# Mutation trials on a nanobody against a Rieske 2Fe-2S protein

The target is a Rieske 2Fe-2S domain-containing protein from a Bacteroidota bacterium.

Target sequence: MFFKKETTWVKLFDSAAAVHNRVKVGHVTTIDVSGKKICLAHTTEGLFAVNDKCPHNGASLGNGFCTAEGSVVCPLHRYHFDLKTGRAKSGLGDFVQPYPIEIREDGVFVGFEKTVFTLF

Starting nanobody, numbered sequentially along the chain: QVQLVESGGGLAKPGGSLRLSCVATGTISEILFMGWYRQAPGKDRELVAEINFKGVTNYADSVKGRFTISRDDAKNAVYLQMSDLKSEDTAVYYCNILVRRVVRGIYGDDDYWGQGTRVTVSS

In silico complex, binder last:
């Protein structure tokens, strides 16, 4: 018996060009993926996704923006969360779940990771 | 350079009203936040109200229901309507904006502060 990580990939867009039409560089948007809301951030370093709900106040991070330093900024109280790690810049231990993004020839995908047990 | 011009402060009686205005001038691409902070003598500067570029507002608990923030992006202006003023509202009020600059896809965000406008609430 051991842990195995499985990732379910969901297509968000048919192309990278479709992303640019949805969200400009330096900005974020909320995307509903089968009832789960994520915040897609378009930075100069690429695309990042985090959970859309700010842990402090429940605000939608998609109503904020992202910084050149790689953070999403909550529209309330200007809290910053690192887009790669999901950790608050304040150091107070607050966290938003990050999700991996893959840009493929056939579209742009977001991954949802689960830890599963196997009996092998 | 960005400069902020504040107006509308002054003397009020308890229960009175004032309207603060702040207009930003200079080279401005996009204003991400506009807001008001205040500082009473011997106290730290505190947030009063702010409004982001999508219209999301945030108020200090002490002013909720009495103060209303609004912005006019065509004028690069932010307003604070203060009603039911109390002696505790006596302070210097500072306009603050967060401006995004974008040059050839590279962007940075800078805070700008006004010089302050005094509000005095006394009988």
């Amino acid at each position: 018996m051991f842990f195995k990580k499985e990732t379910t990939w969901v297509k968000l867009f048919d192309s990278a060009a479709a992303v640019h039409n949805r969200v400009k560089v330096g900005h974020v948007t909320t995307i509903d993926v089968s009832g789960k809301k994520i915040c897609l951030a378009h930075t100069t370093e690429g695309l990042f996704a985090v959970n859309d709900k700010c842990p402090h106040n429940g605000a939608s991070l998609g109503n904020g923006f992202c910084t050149a330093e790689g953070s999403v900024v909550c529209p309330l109280h200007r809290y910053h969360f690192d887009l790669k790690t999901g950790r608050a810049k304040s150091g107070l231990g607050d966290f938003v779940q990050p999700y991996p993004i893959e840009i493929r020839e056939d579209g742009v995908f977001v991954g949802f990771e689960k830890t599963v047990f196997t009996l092998f | 350079q960005v400069q902020l011009v504040e107006s509308g402060g002054g003397l009020a009686k308890p229960g009175g009203s004032l309207r603060l205005s702040c207009v930003a001038t200079g080279t401005i691409s996009e204003i991400l936040f506009m807001g008001w902070y205040r500082q009473a003598p011997g106290k730290d500067r505190e947030l009063v109200a702010e409004i982001n570029f999508k219209g999301v507002t945030n108020y200090a608990d002490s002013v909720k229901g009495r103060f209303t923030i609004s912005r006019d992006d065509a004028k690069n202006a932010v307003y604070l309507q203060m009603s039911d003023l109390k002696s505790e509202d006596t302070a210097v009020y500072y306009c603050n904006i967060l401006v995004r600059r974008v040059v050839r896809g590279i962007y940075g965000d800078d805070d700008y502060w006004g010089q302050g406008t005094r509000v005095t609430v006394s009988s």

All structures and binding effects described here are computed, not measured.

## Trial 1: Phe33Ile + Asn52Asp

The binder with Phe33Ile + Asn52Asp is predicted to fall far short of the starting design. Originally, Phe33 in CDR1 lies against target Phe65, Pro75 and Arg78, while Asn52 in CDR2 hydrogen-bonds to the backbone of target Asn63. The variant cannot be placed reliably on the target. Isoleucine's branching near the backbone may fit poorly, or aspartate may fail because it cannot donate a hydrogen bond.

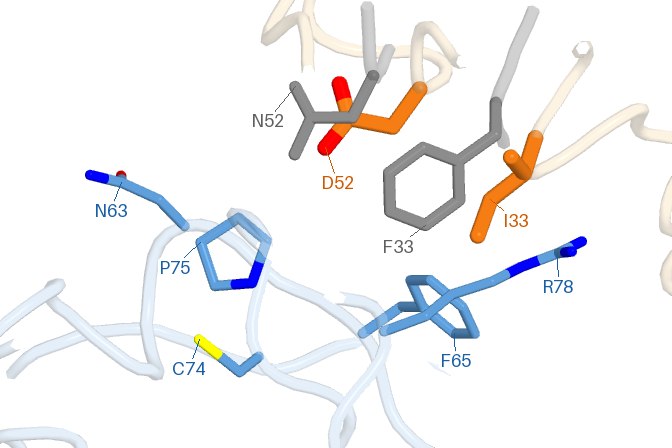
Phe33Ile + Asn52Asp near target Asn63, Phe65, Pro75 and Arg78, with old side chains gray, new ones orange and target residues blue. Here and below, any dashes link polar atoms that lie close in one sampled model; a bond that most other predictions lack is treated as absent in the text.

## Trial 2: Leu98Ile + Arg100Pro

For Leu98Ile + Arg100Pro, predicted affinity is sharply down. In CDR3, Leu98 only grazes target Phe65 and Arg78, but Arg100 rests on target Gly26 and hydrogen-bonds to the backbones of Gly26 and Cys66. No dependable binding arrangement emerges for the variant. Proline donates no hydrogen bonds and constrains the loop, making it the likelier cause, although neither mutation is tested alone.

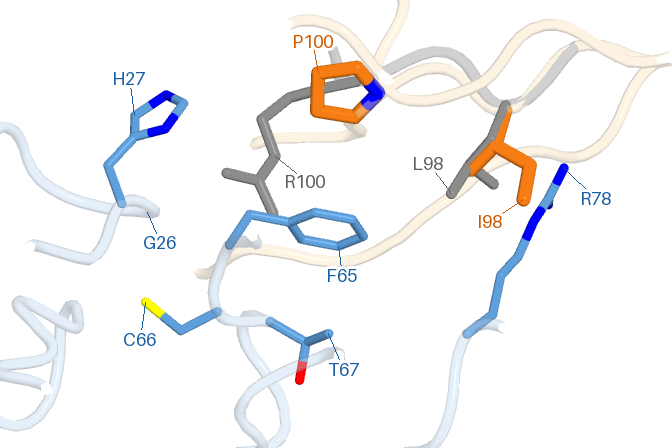
Leu98Ile + Arg100Pro, overlaid on the earlier pose, near target Gly26, Phe65, Cys66 and Arg78.

## Trial 3: Asn58Thr + Asn96Lys

With Asn58Thr + Asn96Lys, the modelled complex seems about as tightly bound as before, and the pair is not kept. In CDR2, Thr58 still touches target His77 but lacks the hydrogen bond that asparagine makes to it. In CDR3, Lys96 replaces a hydrogen bond to target Arg78 with a positive charge beside that positive residue. Both changes look unfavorable, so the contacts do not explain the even result.

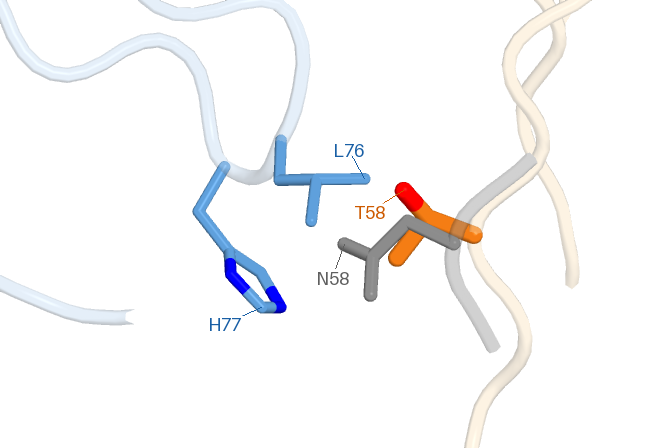
Asn58Thr beside target Leu76 and His77.

## Trial 4: Leu32Gly

If Leu32Gly is introduced, the predicted verdict for binding is severe impairment. Leu32 in CDR1 sits against the ring of target Phe65, and with glycine the binder's position becomes uncertain. Losing this hydrophobic contact probably matters, and glycine may also loosen the loop.

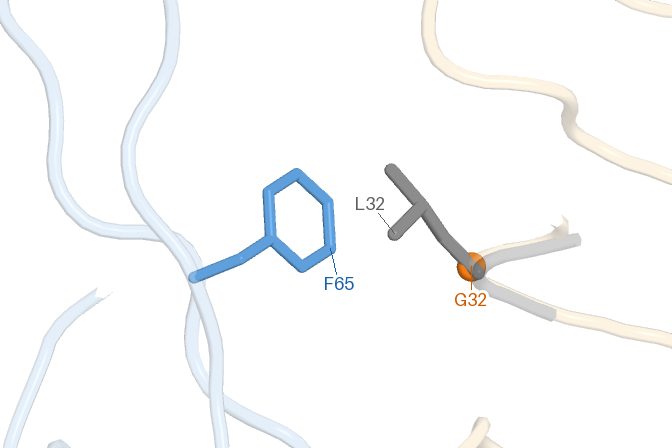
Leu32Gly, overlaid on the earlier pose, beside target Phe65.

## Trial 5: Leu98Asp + Arg100Leu

If Leu98Asp + Arg100Leu were made, binding would be expected to suffer badly. The variant has no trustworthy placement from which to read new contacts. Leucine cannot reproduce the hydrogen bonds from binder Arg100 to target Gly26 and Cys66, and aspartate brings a charge to where binder Leu98 brushes target Phe65. Either could account for the loss.

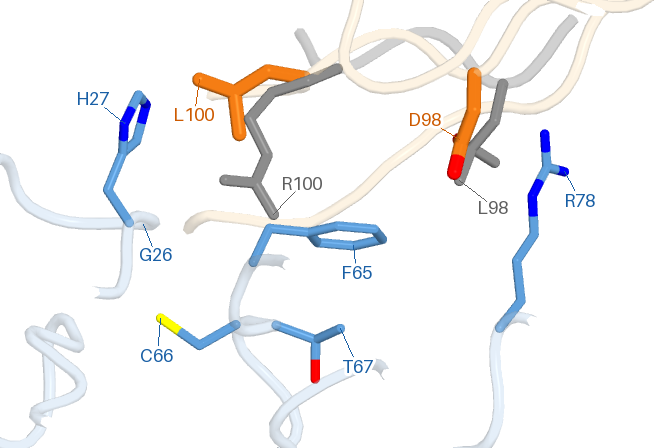
Leu98Asp + Arg100Leu near target Gly26, Phe65, Cys66 and Arg78.

## Trial 6: Tyr107Ser

Upon Tyr107Ser, the complex is predicted to form far less readily. Tyr107 in CDR3 spreads across target Val25, Gly26, Thr44, Thr67 and Ala68, hydrogen-bonding to the backbones of the last two. With serine, no clear binding mode appears. The likely problem is that a broad contact disappears with nothing in this variant to compensate.

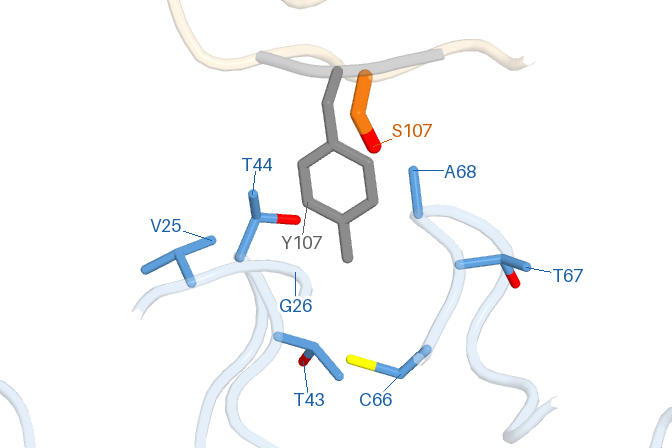
Tyr107Ser among target Val25, Gly26, Thr44, Thr67 and Ala68.

## Trial 7: Phe53Trp

The binder with Phe53Trp is predicted to greatly underperform the best design so far, still the starting sequence. Phe53 in CDR2 nestles against target His27, Gly64 and Phe65, whereas the tryptophan variant finds no convincing fit. Its larger double ring may be too bulky for this site.

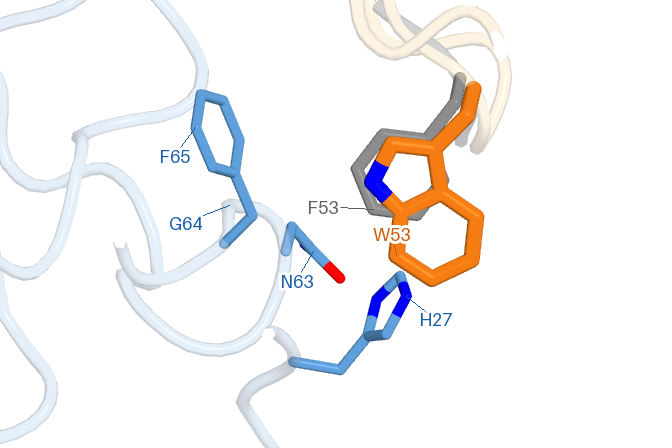
Phe53Trp near target His27, Gly64 and Phe65.

## Trial 8: Glu30Gln

For Glu30Gln, computed affinity is down. Glu30 in CDR1 hydrogen-bonds to target His27, while Gln30 makes no lasting contact with the target. The two side chains are similar in length, which suggests that the charged carboxylate is the better partner for this histidine.

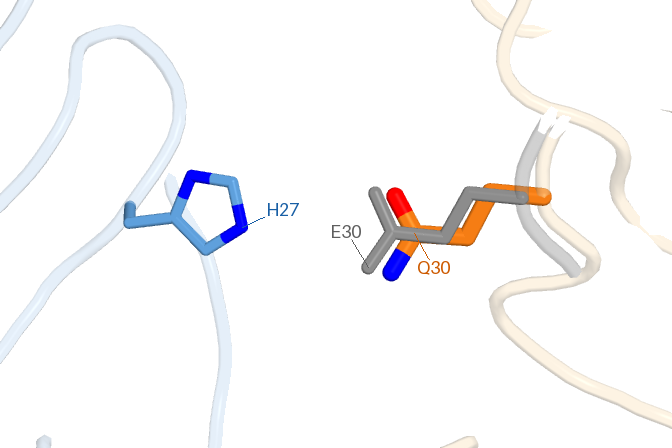
Glu30Gln beside target His27.

## Trial 9: Phe53Tyr + Gly105Pro

With Phe53Tyr + Gly105Pro, the predicted complex seems roughly as tight as that of the best design so far, and neither mutation is carried forward. Binder Tyr53 retains the ring contacts with target His27, Gly64 and Phe65 and adds a hydrogen bond to the Gly64 backbone. Position 105 in CDR3 only skims target Thr44, as either glycine or proline. A single aromatic ring appears to suit position 53, though the extra bond brings no net gain in this pair.

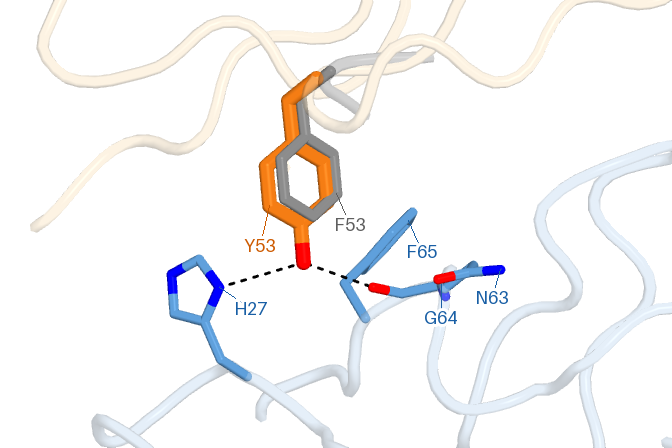
Phe53Tyr near target His27, Gly64 and Phe65.

## Trial 10: Arg100Lys

If Arg100Lys is introduced, the computed verdict is a large loss of binding. Lysine preserves the positive charge, yet the binder no longer settles in a well-defined position. The hydrogen bonds to the backbones of target Gly26 and Cys66 probably depend on arginine's longer reach and its flat guanidinium group, which can donate to several acceptors.

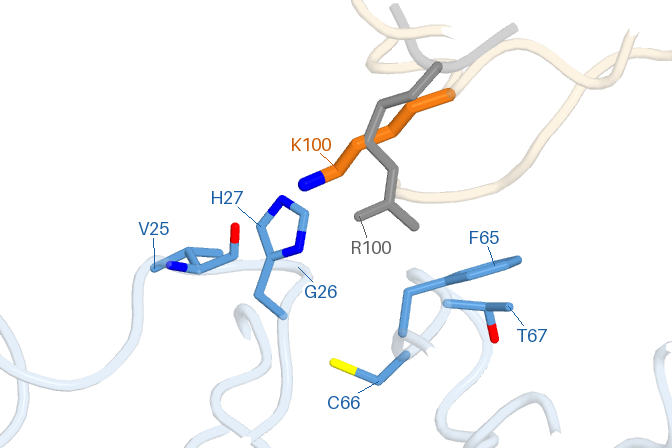
Arg100Lys, overlaid on the earlier pose, near target Gly26 and Cys66.

## Trial 11: Phe33Leu

If Phe33Leu were made, binding would be expected to improve, and this variant becomes the best design so far. Binder Leu33 keeps contact with target Phe65 and Arg78 but gives up Pro75. Elsewhere, binder Leu98 now presses against target Phe65, and binder Phe53 loses contact with target Gly64. A smaller hydrophobic side chain may let the loops close more snugly around Phe65. Phenylalanine is evidently dispensable here, so the loss in trial 1 more likely reflects isoleucine's shape or Asn52Asp.

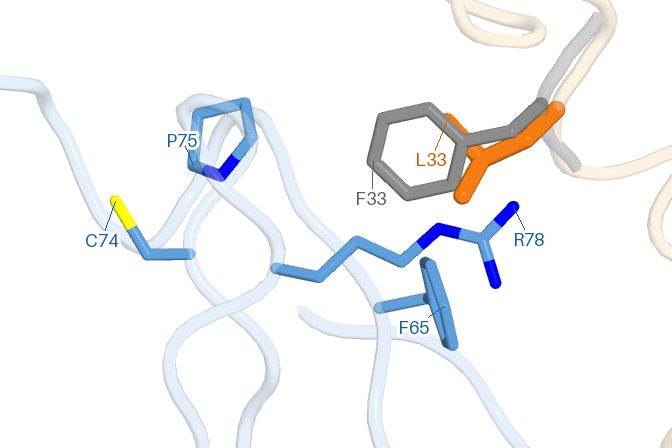
Phe33Leu near target Phe65, Pro75 and Arg78.

## Trial 12: Tyr107Asn + Asp109Glu

Upon Tyr107Asn + Asp109Glu, the complex is predicted to form more readily, and both mutations join Phe33Leu in the best design so far. Binder Asn107 gives up tyrosine's broad contact and its hydrogen bond to the target Thr67 backbone, and merely grazes target Ala68. However, where binder Asp109 scarcely reaches target Phe65 and Thr67, the longer Glu109 lies against Thr67 and hydrogen-bonds to the Ala68 backbone.

Binder Ile106 also gains contact with target Val25, and binder Lys54 gains a hydrogen bond to the target Gly64 backbone. These replacements may explain why losing tyrosine is tolerated here but not in trial 6. Neither mutation can be credited separately.

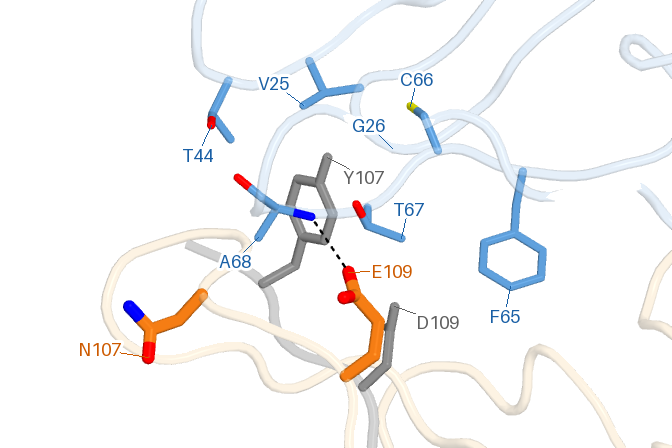
Tyr107Asn + Asp109Glu near target Val25, Phe65, Thr67 and Ala68.

## Trial 13: Glu30Asp + Leu32Ile

The binder with Glu30Asp + Leu32Ile trails the best design so far by a wide margin in predicted binding. Both mutations are chemically conservative, yet the variant's placement is unreliable. Aspartate may be too short to keep the hydrogen bond to target His27, and isoleucine may meet target Phe65 less well than leucine does. Their effects cannot be separated.

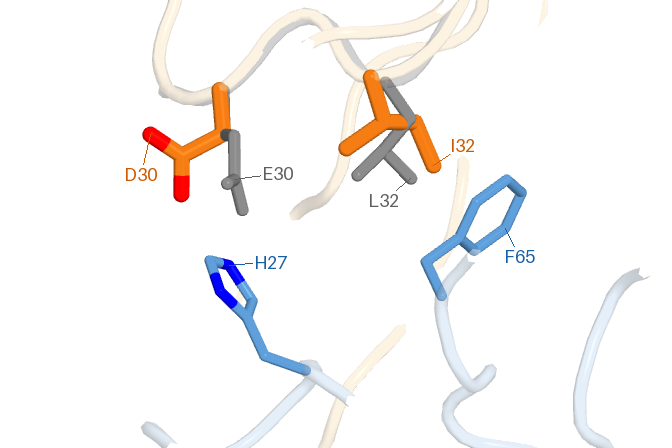
Glu30Asp + Leu32Ile, overlaid on the earlier pose, near target His27 and Phe65.

## Trial 14: Leu98Trp

For Leu98Trp, predicted affinity drops steeply. In the best design so far, binder Leu98 lies against target Phe65, but the tryptophan variant yields no credible complex. Binder residues 32, 33 and 53 also touch that ring, so there may be little room for an indole.

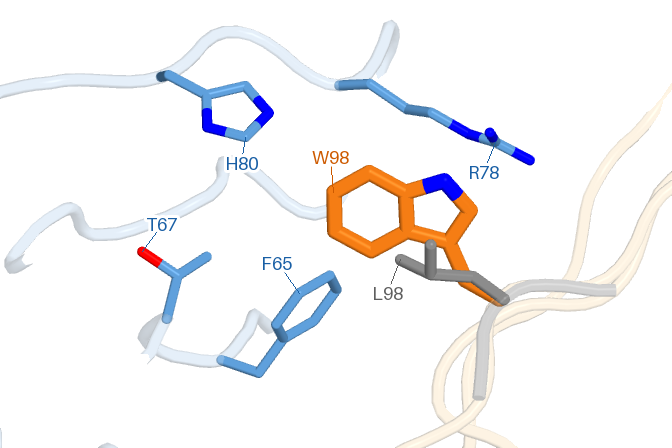
Leu98Trp near target Phe65, Thr67, Arg78 and His80.

## Trial 15: Asn96Lys + Gly108Pro

With Asn96Lys + Gly108Pro, the modelled complex seems far more loosely bound, and the pair is not kept. Binder Lys96 again trades a hydrogen bond for a like charge near target Arg78. In CDR3, Gly108 lightly touches target Ala68, while Pro108 makes no steady contact. Binder Leu33 also loses target Phe65, and binder Ile106 loses target Val25. Since Lys96 is tolerated in trial 3, distortion of the loop by proline is plausible, but the background and partner mutation both differ, leaving the cause open.

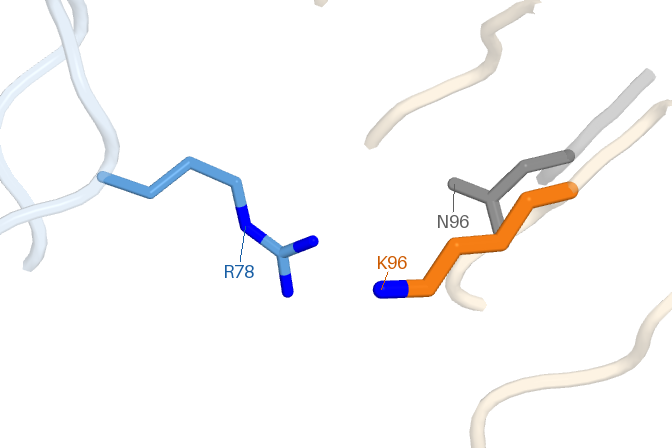
Asn96Lys beside target Arg78.

## Final design

The best design overall carries Phe33Leu + Tyr107Asn + Asp109Glu. It is predicted to bind far better than the start, with moderate confidence in the modelled interface.

Final sequence: QVQLVESGGGLAKPGGSLRLSCVATGTISEILLMGWYRQAPGKDRELVAEINFKGVTNYADSVKGRFTISRDDAKNAVYLQMSDLKSEDTAVYYCNILVRRVVRGINGEDDYWGQGTRVTVSS

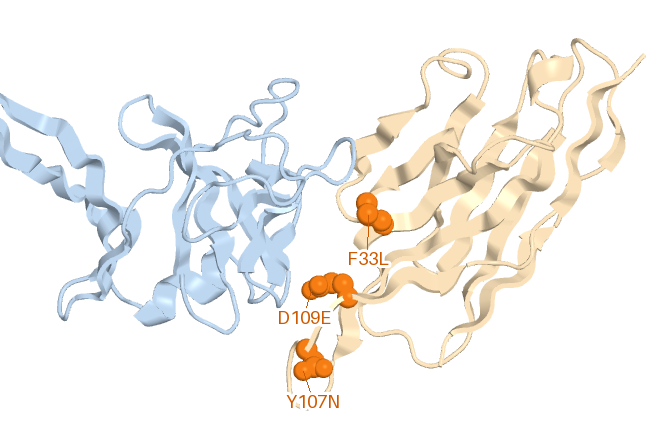
The whole final complex, with the target pale blue, the binder pale orange and the side chains of Phe33Leu + Tyr107Asn + Asp109Glu as orange spheres.

## What the predictions favor for this target

The predictions favor a closely fitted hydrophobic cluster around target Phe65, built from binder leucines at 32, 33 and 98 and a single aromatic ring at 53. Beside it, they favor binder Arg100 for the backbones of target Gly26 and Cys66, and binder Glu30 for target His27. The target patch of Val25, Thr67 and Ala68 appears to need cover, either from binder Tyr107 or, in the preferred design with Asn107, from Ile106 and Glu109.

Target Arg78 forms salt bridges with binder Glu50 and Asp111 and a hydrogen bond with binder Asn96. Binder Asn52 and Lys54 hold the target backbone along residues 62 to 64. These positions keep their roles in the final model, though none is tested alone.

The predictions argue against tryptophan at binder positions 53 and 98, glycine at 32, glutamine at 30, an uncompensated serine at 107, and replacing Arg100, even with lysine. Proline at 108 and the conservative swaps at 30 and 32 also deserve caution, although they fare poorly only as members of pairs and are never tried singly.